# Mutating a minibinder against a Pantoea FidL-like protein

The binder covered a mostly β-stranded surface of the FidL-like membrane protein from Pantoea: an exposed strand edge beside a hydrophobic patch with a polar rim. All structures and outcomes described here came from computation, and none was measured in an experiment.

Target sequence: MMHKRVWLLGITFFIALAPWIVERVYTLSVISYPYHCESRFGFKYISATGEAAVASEGSMQLTYYQSGNGVGTYVGHLFHLDGQGKVLKKQSIHRAMEFSYQLLPGMLKSTTLTSSRIQGDEISDADAEKYVYPGFKVGHTSFGMIVKINRGGYAAGSSQFPRAMCSTLDK

Starting binder, 78 residues: DPTYYVQLDDKISVDIRHPPYEGIEVSEEWKEELLGYKEELRKAKSDEERQEIWRKTFRLFDDYGLKVDFYITIPEEN

The binder's third strand paired with the target backbone from Arg40 to Ile46, while its second helix lay across target Met145, Pro162 and Met165. Each step mutated the binder and was compared with the parent sequence, meaning the best design up to that point.

## Step 1: p.Ile12Leu and p.Trp54Arg

These mutations rendered the binder far less potent in predicted binding, leaving no reliable pose. In the parent, strand residue Ile12 had touched target Phe161, while helical Trp54 lay against target Met145 and Pro162 and hydrogen-bonded to the Gln160 backbone. Putting a charge on that greasy patch was plausibly costly, although neither mutation was tested alone.

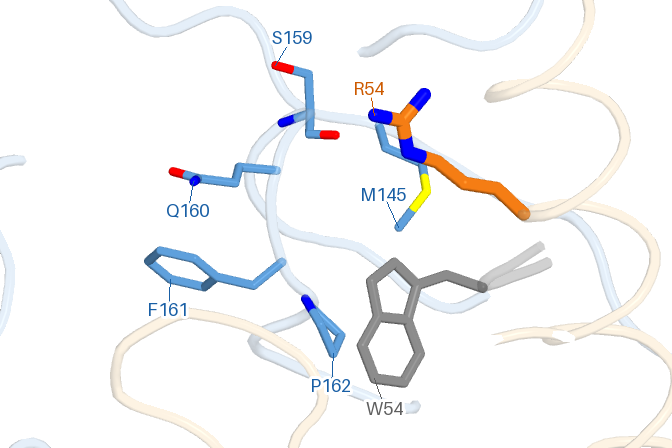
p.Trp54Arg overlaid on the parent's pose, with the old side chain gray, the new one orange, and target residues including Met145, Gln160 and Pro162 blue. In every panel, a dashed line is a polar contact in that particular model; the text goes by what most predictions agree on, which may be fewer bonds.

## Step 2: p.Phe58Leu and p.Asp69Gly

This pair was predicted to strongly disfavor complex formation, and the binder could not be placed with confidence. Helical Phe58 had covered target Ala155 and Pro162, and strand residue Asp69 had met target Arg40. Leucine may have underfilled the patch, and flexible glycine may have loosened the strand.

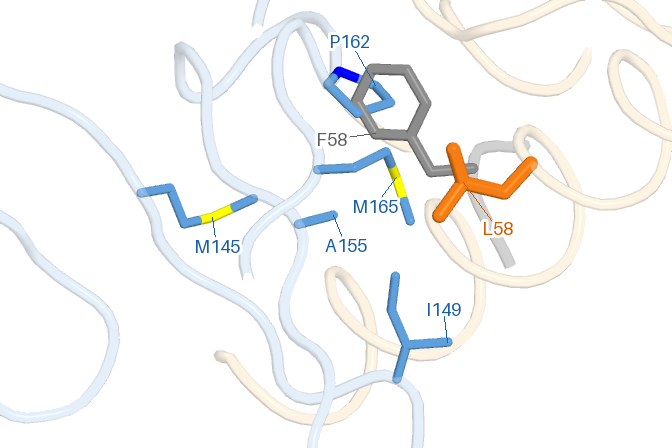
p.Phe58Leu among target Met145, Ala155, Pro162 and Met165.

## Step 3: p.Arg59Glu and p.Pro75Ile

The computed call was better, and both mutations were carried forward. Helix position 59 made no lasting target contact either way, while Ile75 only grazed target Ile46, as proline had, and Ser47. Replacing proline restores a backbone NH and may have regularized the strand. Elsewhere, binder Asp62 gained target Arg151, and binder Glu76 lost target Tyr131.

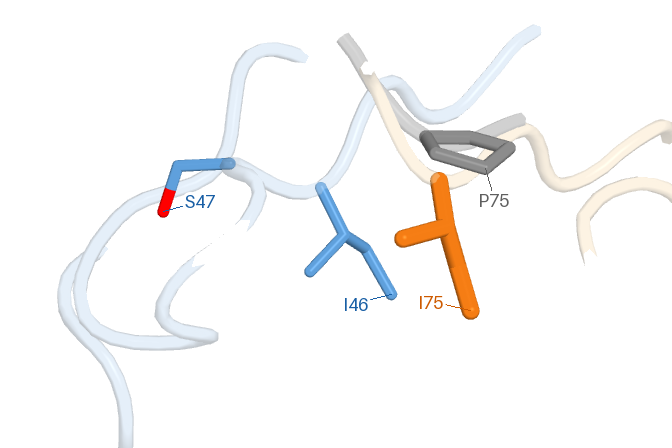
p.Pro75Ile beside target Ile46 and Ser47.

## Step 4: p.Lys38Leu and p.Thr57Val

Together these made the binder more potent in the prediction and joined the parent sequence. Neither position, in the first and second helices respectively, engaged the target steadily before or after. Contacts did not explain the gain, though more hydrophobic side chains might have stabilized the binder's own fold.

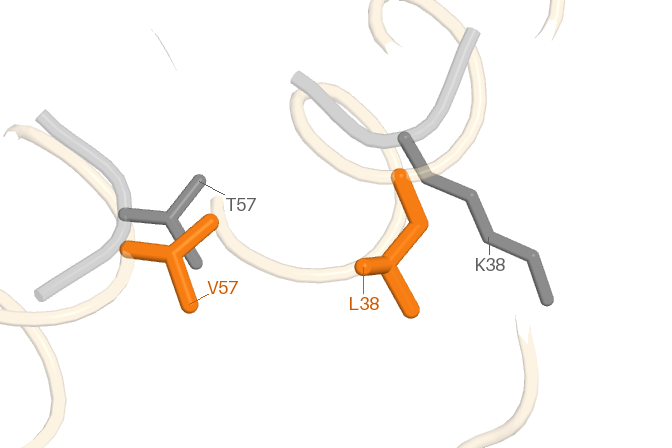
p.Lys38Leu and p.Thr57Val, with no target residue near enough to draw.

## Step 5: p.Asp69Glu and p.Glu76Thr

As modelled, these likely left complex formation about unchanged, so the parent stayed. Glu69 still touched target Arg40 but lacked aspartate's salt bridge. In the terminal loop, Thr76 gave up the salt bridge to target Lys130, stayed against target Tyr45 and added a hydrogen bond to the Ile46 backbone. Neither bridge appeared essential.

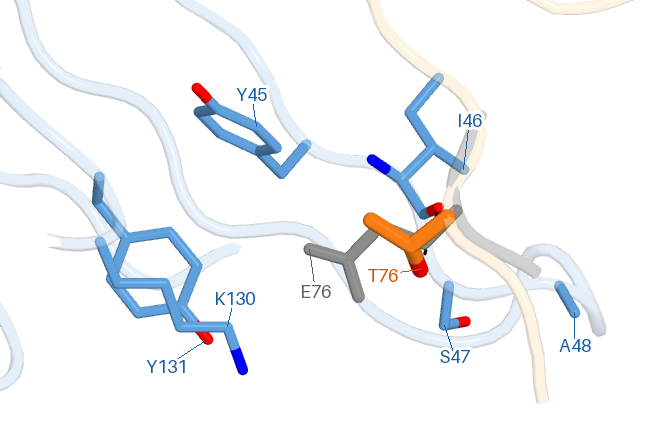
p.Glu76Thr near target Tyr45, Ile46 and Lys130.

## Step 6: p.Asp47Asn and p.Gln51Phe

The predicted call for this second-helix pair was no real difference, and it was not kept. Asn47 remained against target Ser159 and Gln160 but lost the hydrogen bond to Ser159. Phe51 retained glutamine's contact with target Met145 and also reached Ser159, so small losses and gains may have cancelled.

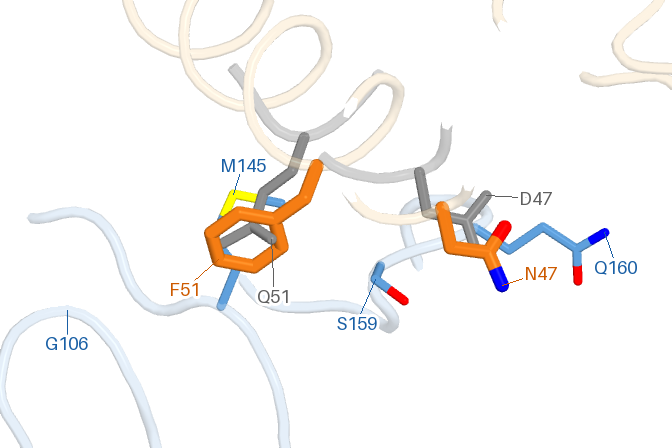
p.Gln51Phe and p.Asp47Asn with target Met145, Ser159 and Gln160.

## Step 7: p.Arg50Ile and p.Tyr71Leu

These mutations lowered predicted potency and were dropped. Helical Ile50 settled against target Gln160, which arginine had only brushed. On the strand, Tyr71 had spanned target Phe41, Gly42 and Glu57, whereas leucine met Gly42 and Phe43. Losing the broad aromatic ring was a plausible but unisolated cause.

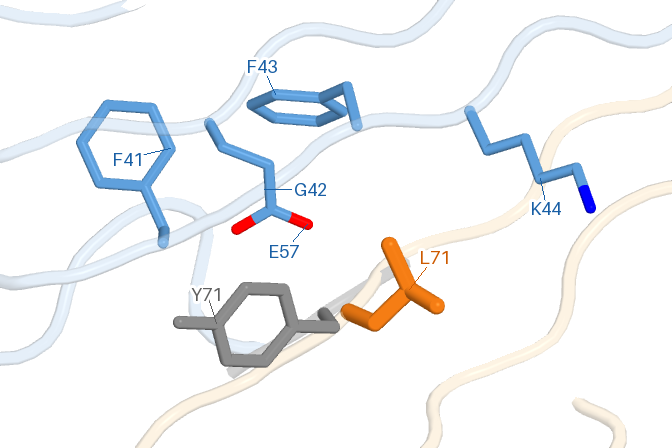
p.Tyr71Leu facing target Phe41, Gly42, Phe43 and Glu57.

## Step 8: p.Ile16Leu and p.His18Val

This pair likely favored complex formation in the model and entered the parent sequence. Position 16, in the second strand, and position 18, in the following loop, had no persistent target contact in either version. Any benefit was presumably indirect, perhaps through the binder's internal packing.

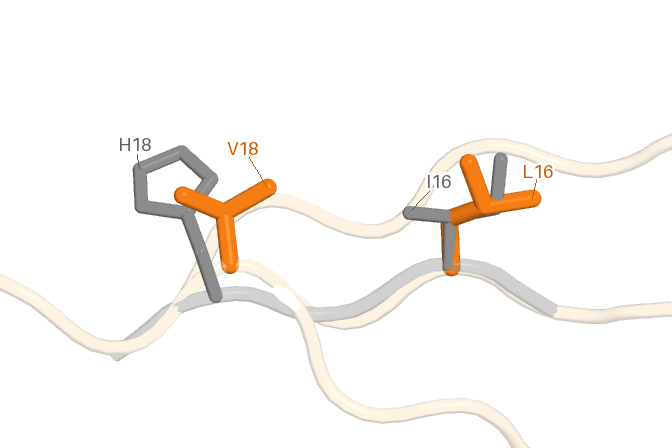
p.Ile16Leu and p.His18Val, with no target residue within drawing range.

## Step 9: p.Arg50Leu and p.Asp63Ser

The computed call was essentially a tie, and the parent stood. On the helix, Leu50 rested against target Gln160 more fully than arginine had, while Ser63 lost a faint contact with target Asn150. Tolerance of leucine here hinted that p.Tyr71Leu had been the costlier mutation in step 7.

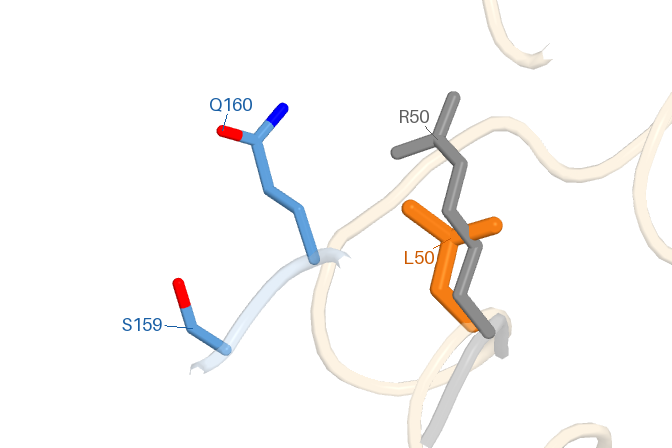
p.Arg50Leu beside target Ser159 and Gln160.

## Step 10: p.Glu59Gln and p.Phe70Trp

These left the binder less potent in the prediction and were discarded. Helical Gln59 made fuller contact with target Val147. Trp70 kept the strand paired and still touched target Pro162, but traded Ala164 for Phe41 and Met165. Binder Phe61 meanwhile lost target Met165, suggesting that the larger ring crowded its neighbor.

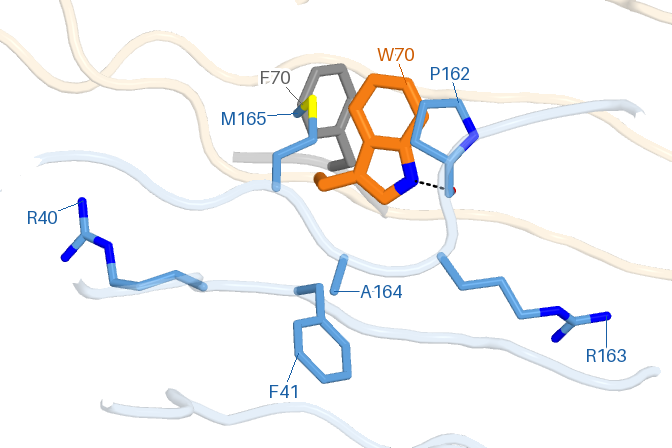
p.Phe70Trp among target Phe41, Pro162, Ala164 and Met165.

## Step 11: p.Leu8Arg and p.Asp62Ser

This combination was expected to disfavor complex formation heavily and was set aside. In the first strand, Arg8 lost leucine's light contact with target Gln160 and Phe161. Helical Asp62 had pressed against target Ile149, Asn150 and Arg151 and hydrogen-bonded to the Asn150 backbone, but serine merely skimmed them. Either the smaller side chain or the new charge could have been responsible.

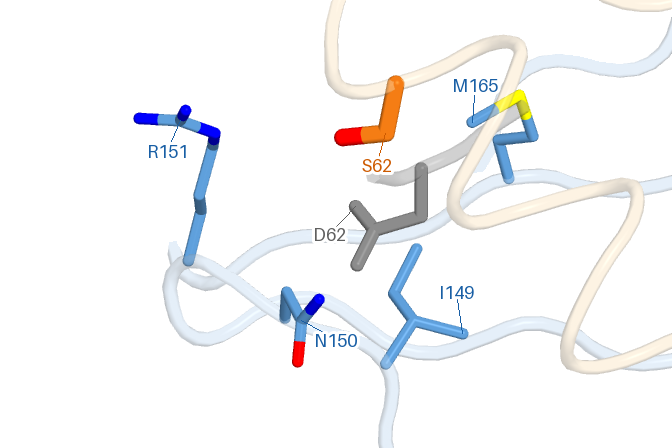
p.Asp62Ser near target Ile149, Asn150, Arg151 and Met165.

## Step 12: p.Ile75Asn and p.Glu76Ser

The predicted call was worse, so the parent remained. Asn75 touched target Ile46 more than isoleucine had, but asparagine generally suits strands less well. Ser76 hydrogen-bonded to the target backbone at Ile46 and Ala48 while losing Tyr45 and Lys130. Since the tolerated Thr76 had also lacked the salt bridge, the lost tyrosine contact or a weaker strand seemed likelier causes.

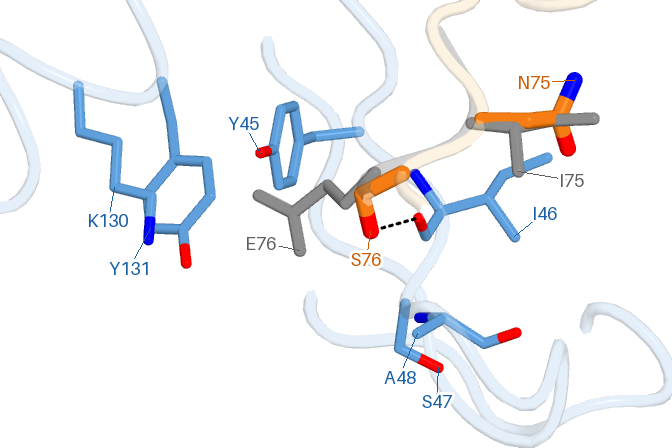
p.Glu76Ser and p.Ile75Asn with target Tyr45, Ile46, Ala48 and Lys130.

## Step 13: p.Phe61Trp and p.Ile75Pro

These rendered the binder much less potent as modelled, with no trustworthy pose, and were not kept. Helical Phe61 had rested on target Met165, and Ile75 had grazed target Ile46 and Ser47. The starting binder had docked with Pro75, so tryptophan's bulk was suspect, possibly compounded by the returning proline.

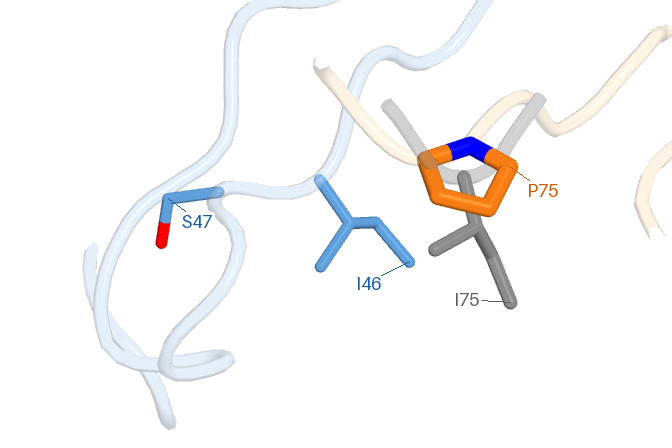
p.Ile75Pro next to target Ile46 and Ser47.

## Step 14: p.Leu66Ile and p.Glu76Asp

These loop mutations likely disfavored the modelled complex and were dropped. Position 66 only brushed target Met165 either way. Asp76 kept target Tyr45 and the Lys130 salt bridge and added backbone pairing with Ala48, but no longer packed against Ile46. Thr76 had lost that packing too, so the contacts did not clearly explain the decline.

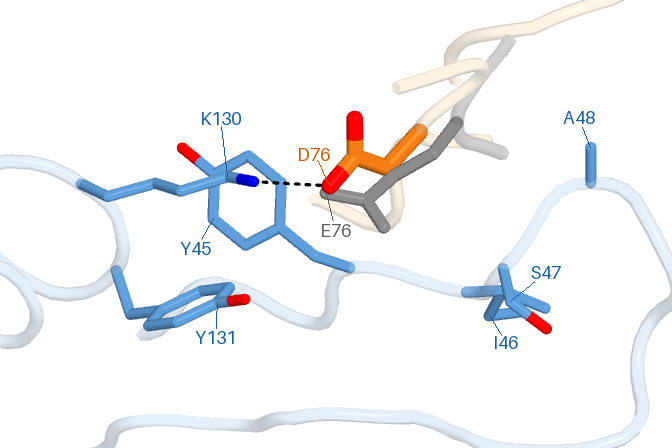
p.Glu76Asp near target Tyr45, Ile46, Ala48 and Lys130.

## Step 15: p.Asp47His and p.Asp62Ile

The computed call was no appreciable difference, leaving the parent in place. His47 still touched target Ser159 but lost the hydrogen bond and the Gln160 contact. Ile62 exchanged aspartate's contacts around target Asn150 for Val147, Lys148 and Met165. Hydrophobic packing may have compensated in a way serine could not.

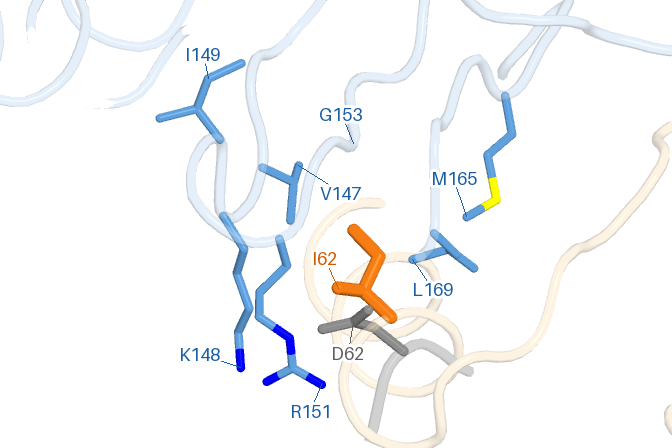
p.Asp62Ile among target Val147, Lys148, Ile149 and Met165.

## Step 16: p.Val14Met and p.Phe58Glu

This pair sharply reduced predicted potency and was rejected. In the second strand, Met14 reached target Pro162, whereas valine had skimmed Phe161. Glu58 formed a salt bridge with target Arg163 but lost phenylalanine's contacts with Met145 and Pro162. The bridge probably could not repay burying a charge and removing the ring, which step 2 had also removed.

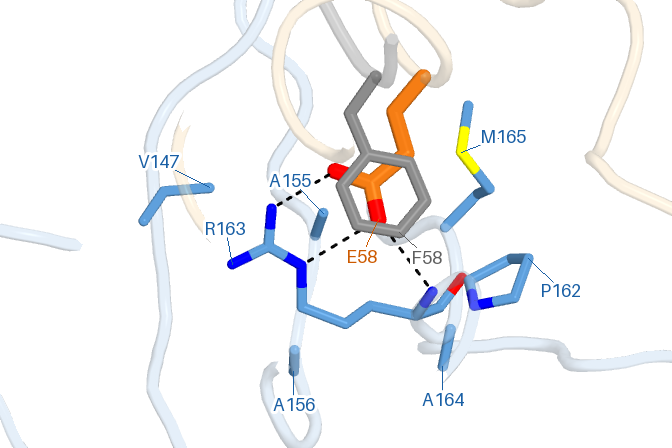
p.Phe58Glu facing target Ala155, Pro162, Arg163 and Met165.

## Step 17: p.Tyr21Phe and p.Asp69Thr

These were predicted to disfavor complex formation greatly, and the parent was retained. Loop residue Phe21 lost tyrosine's marginal contact with target Lys171, while Thr69 still touched target Arg40. Those changes explained little. A preference for negative charge beside that arginine would fit the glycine, glutamate and threonine variants, but none was tested alone.

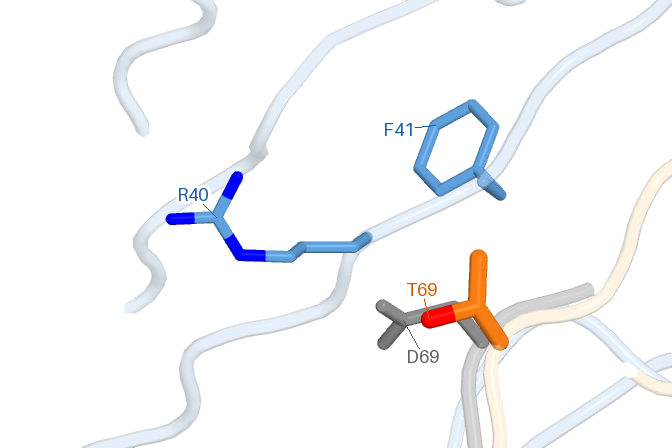
p.Asp69Thr beside target Arg40 and Phe41.

## Step 18: p.Tyr21Trp and p.Phe61Tyr

The predicted call was far worse, and neither mutation was kept. Trp21 lost the faint contact with target Lys171, and Tyr61 no longer held target Met165. Alongside step 13, this suggested a snug nonpolar site for binder Phe61. However, both replacements of binder Tyr21 also accompanied large losses, so the cause remained open.

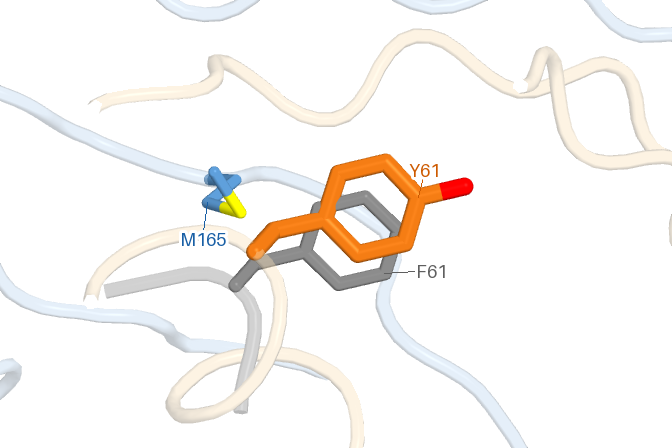
p.Phe61Tyr with target Met165.

## The resulting design

The best design overall came from step 8 and was predicted to be far better than the start. It carried p.Ile16Leu, p.His18Val, p.Lys38Leu, p.Thr57Val, p.Arg59Glu and p.Pro75Ile.

Final binder: DPTYYVQLDDKISVDLRVPPYEGIEVSEEWKEELLGYLEELRKAKSDEERQEIWRKVFELFDDYGLKVDFYITIIEEN

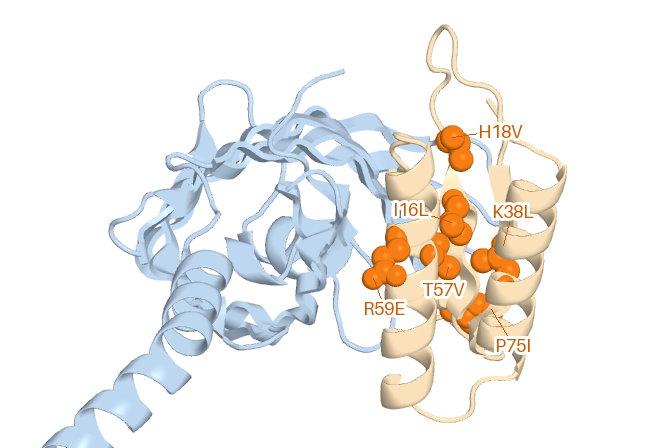
The whole final complex, with the target pale blue, the binder pale orange and side chains that differ from the start as orange spheres.

## What the predictions favored

The gains came from positions with little or no target contact, perhaps by supporting an interface already in place. That interface rested on binder residues 70 to 76 pairing with the target's strand edge, and on binder Trp54, Phe58, Phe61 and Phe70 covering the hydrophobic patch around target Pro162 and Met165.

With the caution that every mutation had a partner, the predictions favored keeping those aromatic residues along with binder Tyr21 and Tyr71. They also favored an acidic side chain at binder position 69, a strand-friendly isoleucine at 75, aspartate or isoleucine at 62, and glutamate or threonine at 76. Positions 47, 51 and 63 appeared more forgiving. The changes to avoid were new charges on the hydrophobic patch, resizing the rings that covered it, and glycine or proline in the pairing strand.